Mutating a nanobody against a bacterial DUF5615 domain-containing protein

The target was a bacterial DUF5615 domain-containing protein: MRFLIDAQLPIRLARLLREFGYDTIHTRELPAQNKTPDSTINLISLQDKRIVITKDSDFVNSFLASQKPYKLLLISTGNIKNSDLEALFVANLGAMVKLLDQHSYIEVSRDSITVHC

The starting nanobody, numbered sequentially along its chain, was: QVQLQESGGGLVQPGGSLRLSCAASGFTFSDSIMNWVRQAPGEGREWVSSILAGGDKTYYADSVKGRFTIARDNVKNTLYLLMDSLKSDDTAVYYCARTDEGGGGVGGPDTSWGQGTQVTVSS

Structure prediction before any mutation:
Amino acid sequence: MRFLIDAQLPIRLARLLREFGYDTIHTRELPAQNKTPDSTINLISLQDKRIVITKDSDFVNSFLASQKPYKLLLISTGNIKNSDLEALFVANLGAMVKLLDQHSYIEVSRDSITVHC
Amino acid sequence: QVQLQESGGGLVQPGGSLRLSCAASGFTFSDSIMNWVRQAPGEGREWVSSILAGGDKTYYADSVKGRFTIARDNVKNTLYLLMDSLKSDDTAVYYCARTDEGGGGVGGPDTSWGQGTQVTVSS
């Protein structure tokens, strides 16, 4: 299972997911870095079967309308400290991975995981 | 064969302390992410704390931050949970859990579990 983390989320999260054994890249690690267009993110996602992790609801619209990206993990926590975001993933990564094996779009808040499709 | 054996549970008064241990064998302990998870009677499992393979990164549930400390001894292949300022809400069976590489977080498909140790905090 592979991930691509959008620029609005910290690169520390990509490092954390690699510690758990997941092939993860952050958009800062791409040639255009933080200027990488959403279309490029969606293309990489489809080509490499990378689940996009993002706070940006524009990916939700693209996913529902055009089935891009490959799969979507939406973060809806609002403002959150990096350490609290990491703890949220550590606590819930097993559940997230199980759901993303069977589903294409999930949403993670501070309090819940919601399966959309 | 992966084996995890917890010990150090018991009955303690509120405000007291306990140290849990988990003896590990059958895998490379120093390469594994290790976890504590608890289960109160009639409830689901609740994640408590995790420690990364390098031992330099630790994570805690909000309910235990500042009171519990996770630690590991890679020479003795032993995981610890130091519990201070115990409350009645901490009453549970405490499980040691190993996260396999590429198996996801705790509760993923390849999680290995110990048999648990009972902690009871009498109010």

Every structure and outcome here came from prediction, and no affinity was measured.

Step 1. We began with p.Lys57Arg/p.Thr111Tyr. The binder's Lys57, in CDR2, sat near the like charge of target Arg12, while its Thr111, in CDR3, had no stable partner. When the pair was introduced, the predicted complex was about as tight as before, so the start remained the running best. Arg57 still faced Arg12, and Tyr111 grazed target Val90. The pose shifted, adding contacts with target Met1, Ala87 and Gly94 but losing a hydrogen bond to target Lys98, and these changes may have cancelled out.

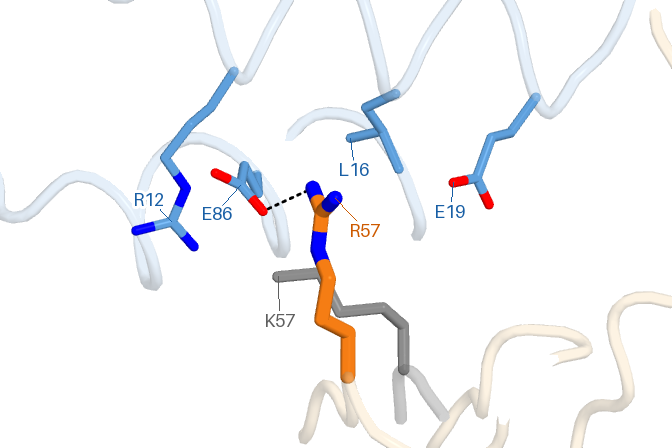
The p.Lys57Arg site, with the old side chain in gray, the new one in orange, and target Arg12, Leu16, Glu19 and Glu86 in blue. Dashes in these pictures mark polar contacts in a single prediction; the text counts only contacts that most of the models share.

Step 2. Next came p.Lys57Arg alone, replacing the same lysine near target Arg12. Placed in the running best, it left modelled binding about where it was and was not kept. The arginine formed a salt bridge with target Glu86, but it stayed close to Arg12, whose repulsion perhaps limited any benefit.

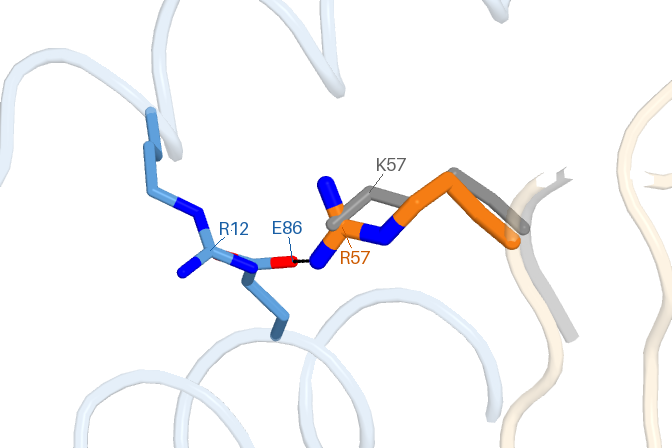
The p.Lys57Arg mutation beside target Arg12 and Glu86.

Step 3. The pair p.Leu52His/p.Gly105Ile changed a CDR2 leucine that rested against target Glu19 and a CDR3 glycine that brushed target Phe20, Tyr22, Leu93 and Gly94. Honestly, this mutant looked like a long way backward in the prediction, and it was dropped. It could not be placed reliably on the target. A branched side chain may not have fitted where the glycine had been, but neither mutation was tested alone.

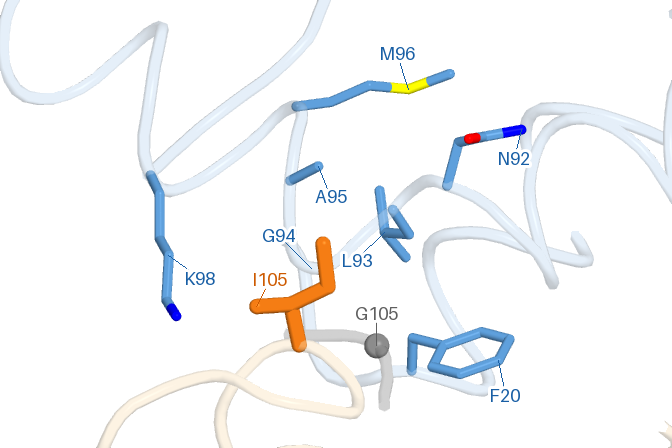
The p.Gly105Ile mutation laid onto the earlier pose, among target residues including Phe20, Leu93 and Gly94.

Step 4. In CDR3, p.Glu101Pro replaced a glutamate that only skimmed target Gly21. With it introduced, the computed affinity rose, and this became the running best. Pro101 lightly touched target Phe20 and Gly21, and the binder's Pro109 now leaned on target Lys98. Proline restricts the backbone, so it may have helped by steadying the loop more than through its own contacts.

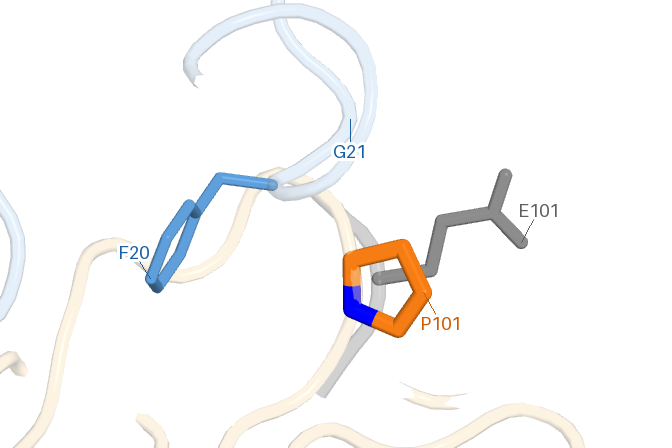
The p.Glu101Pro mutation next to target Phe20 and Gly21.

Step 5. Then came p.Tyr59Phe/p.Gly105Ser. Tyr59, in CDR2, lay against target Leu16, Glu86, Ala87 and Val90 and hydrogen-bonded to Glu86, while the binder's Gly105 grazed target Phe20, Leu93 and Gly94. Following these mutations, the binder was expected to bind far less tightly, and both were discarded. No dependable binding pose emerged. Phenylalanine lacks the hydroxyl for that hydrogen bond, although the serine could equally have been responsible.

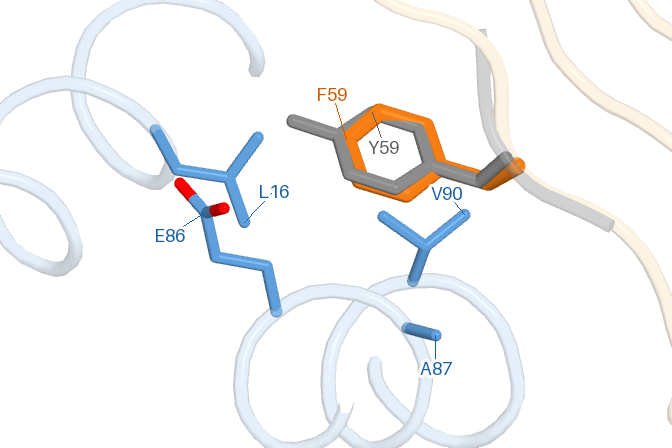
The p.Tyr59Phe mutation with target Leu16, Glu86, Ala87 and Val90.

Step 6. The single mutation p.Tyr59Asn changed that same tyrosine, which spanned target Leu16 and the helix carrying Glu86, Ala87 and Val90. When it was introduced, the predicted complex was far weaker, so tyrosine stayed. The binder's placement became uncertain. Asparagine can form hydrogen bonds, but it was probably too short and polar to replace a ring covering this largely nonpolar patch.

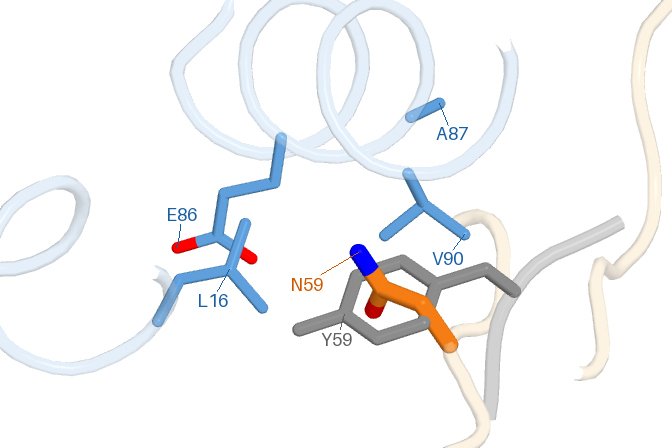
The p.Tyr59Asn mutation with target Leu16, Glu86, Ala87 and Val90.

Step 7. Two CDR3 neighbors changed in p.Val106Ile/p.Gly107Ala. Val106 had light contact with target Val90 and Gly94, and the backbone of Gly107 hydrogen-bonded to target Lys98. Placed in the running best, the pair shifted modelled binding unfavorably and was set aside. Both new residues kept those contacts, but the binder's Pro109 came away from Lys98. The extra bulk may have nudged the loop, though neither mutation could be singled out.

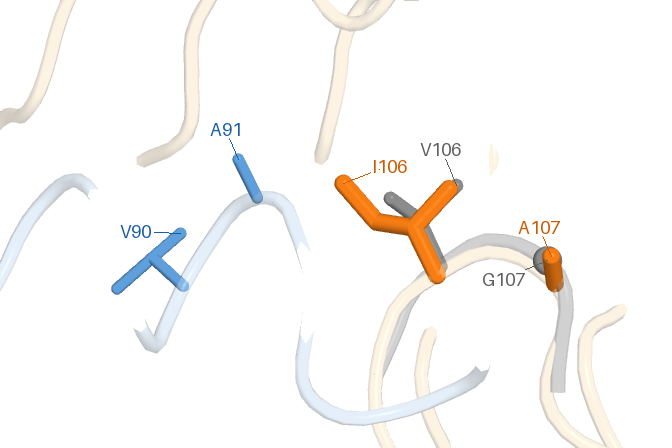
The p.Val106Ile/p.Gly107Ala pair near target Val90 and Ala91.

Step 8. Over in CDR1, p.Ile33Val shortened a side chain that sat against target Phe20. Honestly, the mutant looked like a wash in the prediction, and isoleucine was retained. Valine still reached Phe20, suggesting that either branched hydrophobic residue could serve here. Elsewhere, the binder's Lys57 came close to target Arg12 again.

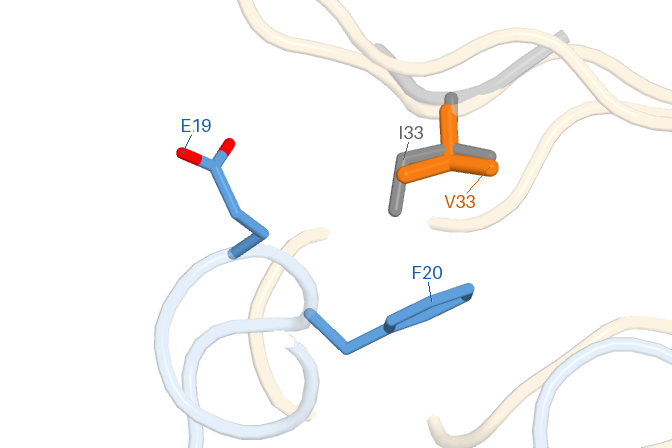
The p.Ile33Val mutation beside target Glu19 and Phe20.

Step 9. The mutation p.Gly102Asn altered a CDR3 glycine whose backbone hydrogen-bonded to target Tyr22 and to the backbone of target Phe20. With it introduced, the predicted affinity fell, and the running best was unchanged. Asn102 made no lasting contact with the target, and the binder's Pro109 lost its hold on target Lys98. Those backbone bonds probably depended on a close approach or a bend that glycine allowed.

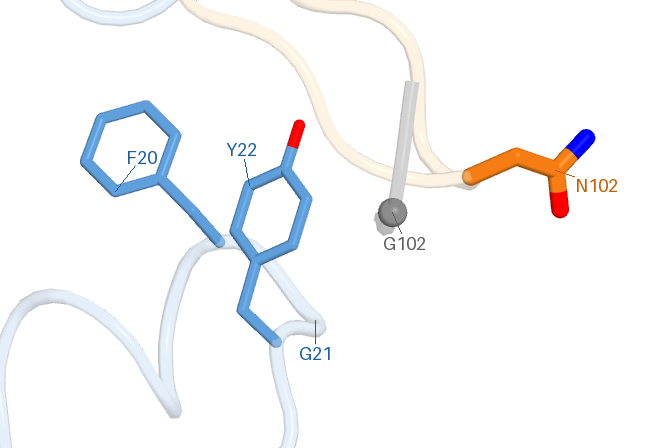
The p.Gly102Asn mutation with target Phe20, Gly21 and Tyr22.

Step 10. In p.Tyr59Met/p.Gly104Trp, one mutation replaced the CDR2 ring lying on target Leu16, Glu86, Ala87 and Val90, and the other a CDR3 glycine whose backbone bonded to target Tyr22. Following both, the binder was expected to hold the target far less tightly, and neither was kept. The model settled on no convincing arrangement. Losing the ring would have been consistent with step 6, but tryptophan might also have crowded the loop.

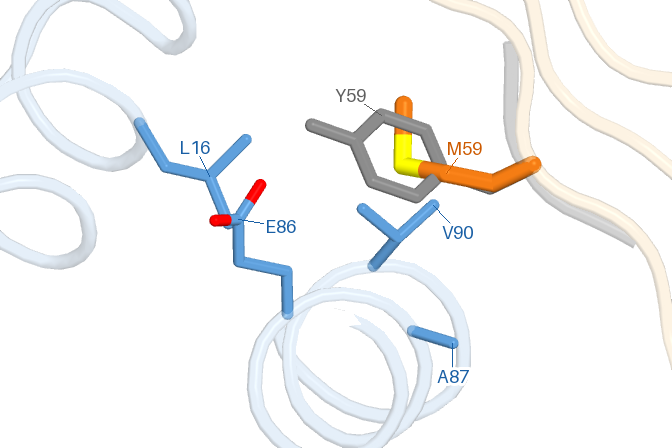
The p.Tyr59Met mutation laid onto the earlier pose, with target Leu16, Glu86, Ala87 and Val90.

Step 11. Back in CDR3, p.Gly107Asp replaced the glycine whose backbone bonded to target Lys98. When it was introduced, the modelled complex was tighter, and Asp107 joined Pro101 in the running best. The aspartate nestled against target Asn92 and Gly94 and hydrogen-bonded to the backbone of target Gly94 and Ala95. The binder's Ile33 also reached target Glu19, while its Pro109 left Lys98. A short carboxylate is well suited to accepting bonds from exposed backbone amides, which plausibly explained the gain.

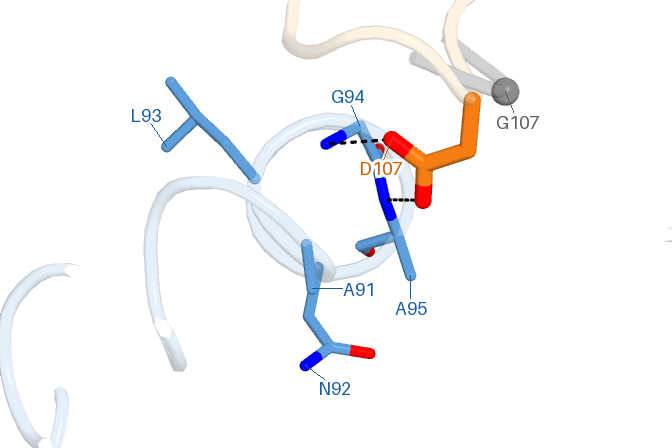
The p.Gly107Asp mutation along target residues Ala91 to Ala95.

Step 12. The pair p.Ser50Leu/p.Asp107His changed a CDR2 serine that just reached target Val90, along with the aspartate bonded to target Gly94 and Ala95. Placed in the running best, it shifted predicted binding very unfavorably and was dropped. There was no trustworthy pose from which to read contacts. Leucine may have been too large, histidine may have failed to replace the carboxylate's bonds, or both.

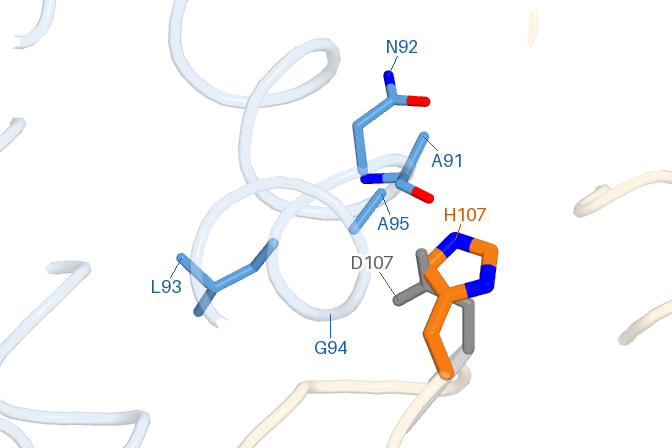
The p.Asp107His mutation laid onto the earlier pose, along target residues Ala91 to Ala95.

Step 13. With p.Gly102Met, we returned to the CDR3 glycine that bonded through its backbone to target Phe20 and Tyr22. Frankly, the computed result looked like a large setback, and glycine stayed. Met102, like Asn102 before it, had no persistent contact with the target. A polar and a nonpolar replacement had now both lost the same bonds, suggesting that this position had little tolerance for a side chain.

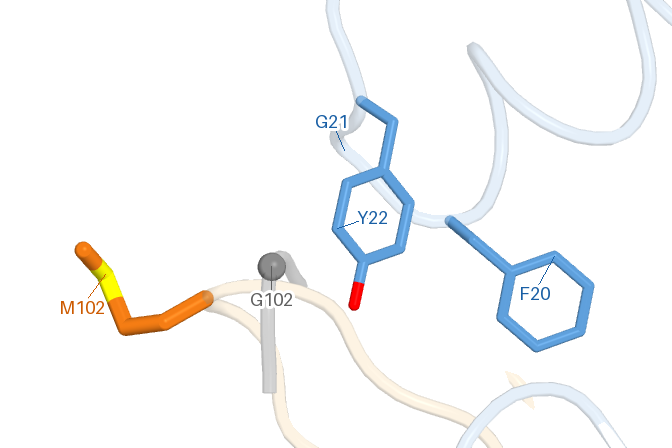
The p.Gly102Met mutation with target Phe20, Gly21 and Tyr22.

Step 14. Next, p.Ser50Lys changed only the CDR2 serine that grazed target Val90. With it introduced, the predicted affinity fell sharply, so serine was retained. The binder could no longer be positioned with confidence. A long, charged side chain probably fitted poorly near target Phe20 and Val90, and a shortage of room would also have been consistent with the leucine variant in step 12.

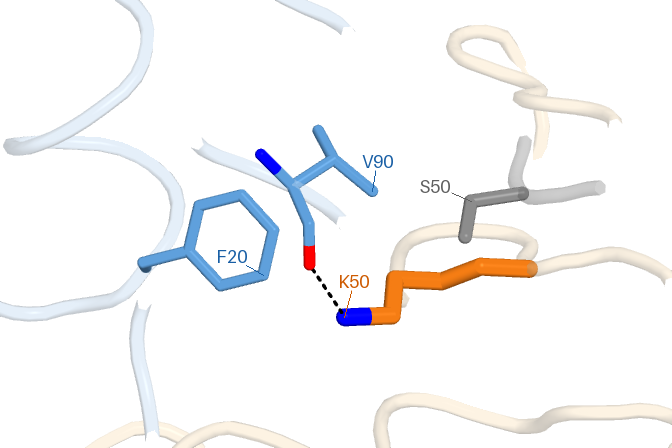
The p.Ser50Lys mutation near target Phe20 and Val90.

Step 15. The mutation p.Thr111Phe replaced a CDR3 threonine with no regular partner on the target. Following it, the binder was expected to bind much less tightly, and it was not carried forward. Phe111 found no partner either, while the binder's Gly104 lost its bond to target Tyr22 and its Asp107 lost contact with target Gly94. This suggested an indirect effect on the loop. Yet tyrosine had been tolerated here in the different background of step 1, and the contacts did not explain the difference.

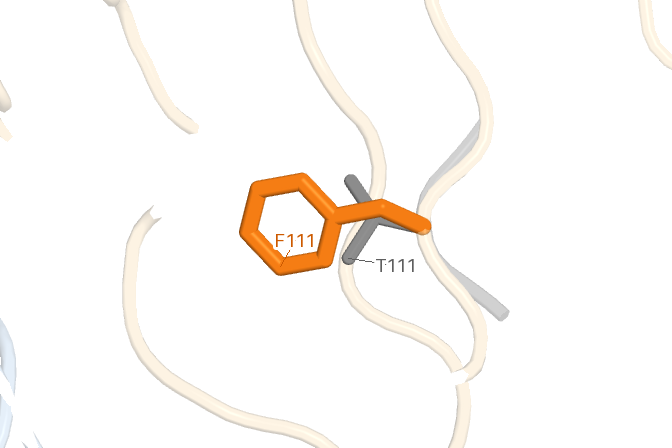
The p.Thr111Phe mutation, with no target residue near enough to be drawn.

Step 16. Then p.Asp107Tyr exchanged the CDR3 aspartate that lay against target Asn92 and Gly94 and bonded to the backbone of Gly94 and Ala95. When it was introduced, the computed complex was far weaker, and aspartate stayed. No reliable pose was found. The bulky ring probably could neither fit this spot nor reproduce the carboxylate's bonds, a reading that also suited the histidine variant in step 12.

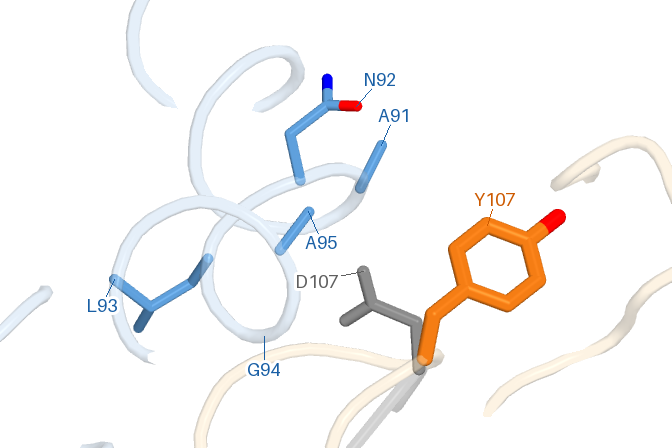
The p.Asp107Tyr mutation along target residues Ala91 to Ala95.

Step 17. The pair p.Ala53Arg/p.Gly103His changed a CDR2 alanine with no consistent target contact and a CDR3 glycine that brushed target Tyr22. Placed in the running best, it shifted predicted binding favorably, and both mutations were kept. Arg53 formed a salt bridge with target Glu19 and hydrogen-bonded to its backbone, while His103 still only brushed Tyr22. The binder's Leu52 gained contact with target Phe20, although its Thr99 left Phe20 and its Ile33 left Glu19. The new charge pair offered a plausible explanation, but without single mutants the credit belonged to the two mutations together.

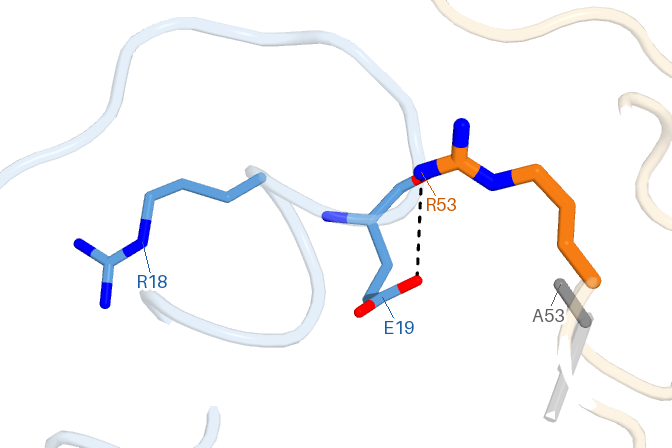
The p.Ala53Arg mutation beside target Arg18 and Glu19.

The best design overall carried p.Ala53Arg/p.Glu101Pro/p.Gly103His/p.Gly107Asp. It ranked far above the start in predicted binding, and its interface was modelled with confidence.

Its sequence was: QVQLQESGGGLVQPGGSLRLSCAASGFTFSDSIMNWVRQAPGEGREWVSSILRGGDKTYYADSVKGRFTIARDNVKNTLYLLMDSLKSDDTAVYYCARTDPGHGGVDGPDTSWGQGTQVTVSS

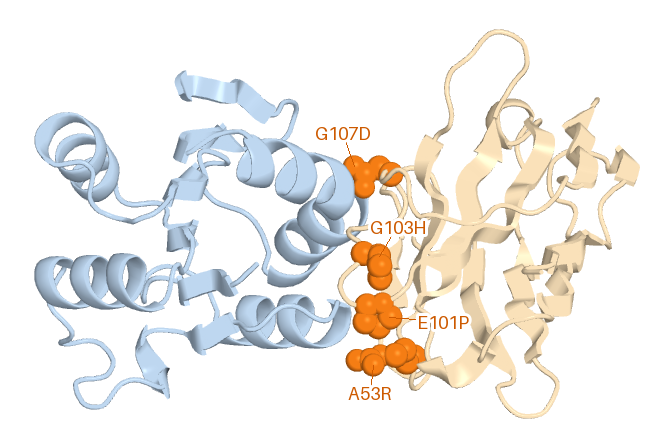
The whole final complex, with the target in pale blue, the binder in pale orange, and the side chains that differ from the start as orange spheres.

So what did this target want from a binder? The predictions favored hydrophobic cover for its helical surface. Binder Tyr59 lay across target Leu16, Ala87 and Val90 and bonded to Glu86, and every variant lacking it fared far worse. Binder Leu52 and Ile33 covered target Phe20, with valine doing about as well at 33. In the framework, Trp47 rested on target Val90 and Ala91, and Lys65 paired with target Asp84, though neither was varied.

Around that surface, the predictions favored well-placed polar contacts. Glycine at binder position 102 let the backbone bond to target Phe20 and Tyr22, and binder Gly104 also bonded to Tyr22. Aspartate at 107 engaged the backbone of target Gly94 and Ala95. Proline was favored at 101, perhaps for the shape of CDR3, and so was an arginine at 53 reaching target Glu19, at least together with histidine at 103.

What the predictions mostly disfavored was added bulk at the binder's small residues: lysine at 50, asparagine or methionine at 102, tyrosine at 107, and phenylalanine at 111, even without a direct contact there. Larger residues at 104 and 105 also deserved caution, although they appeared only alongside other mutations.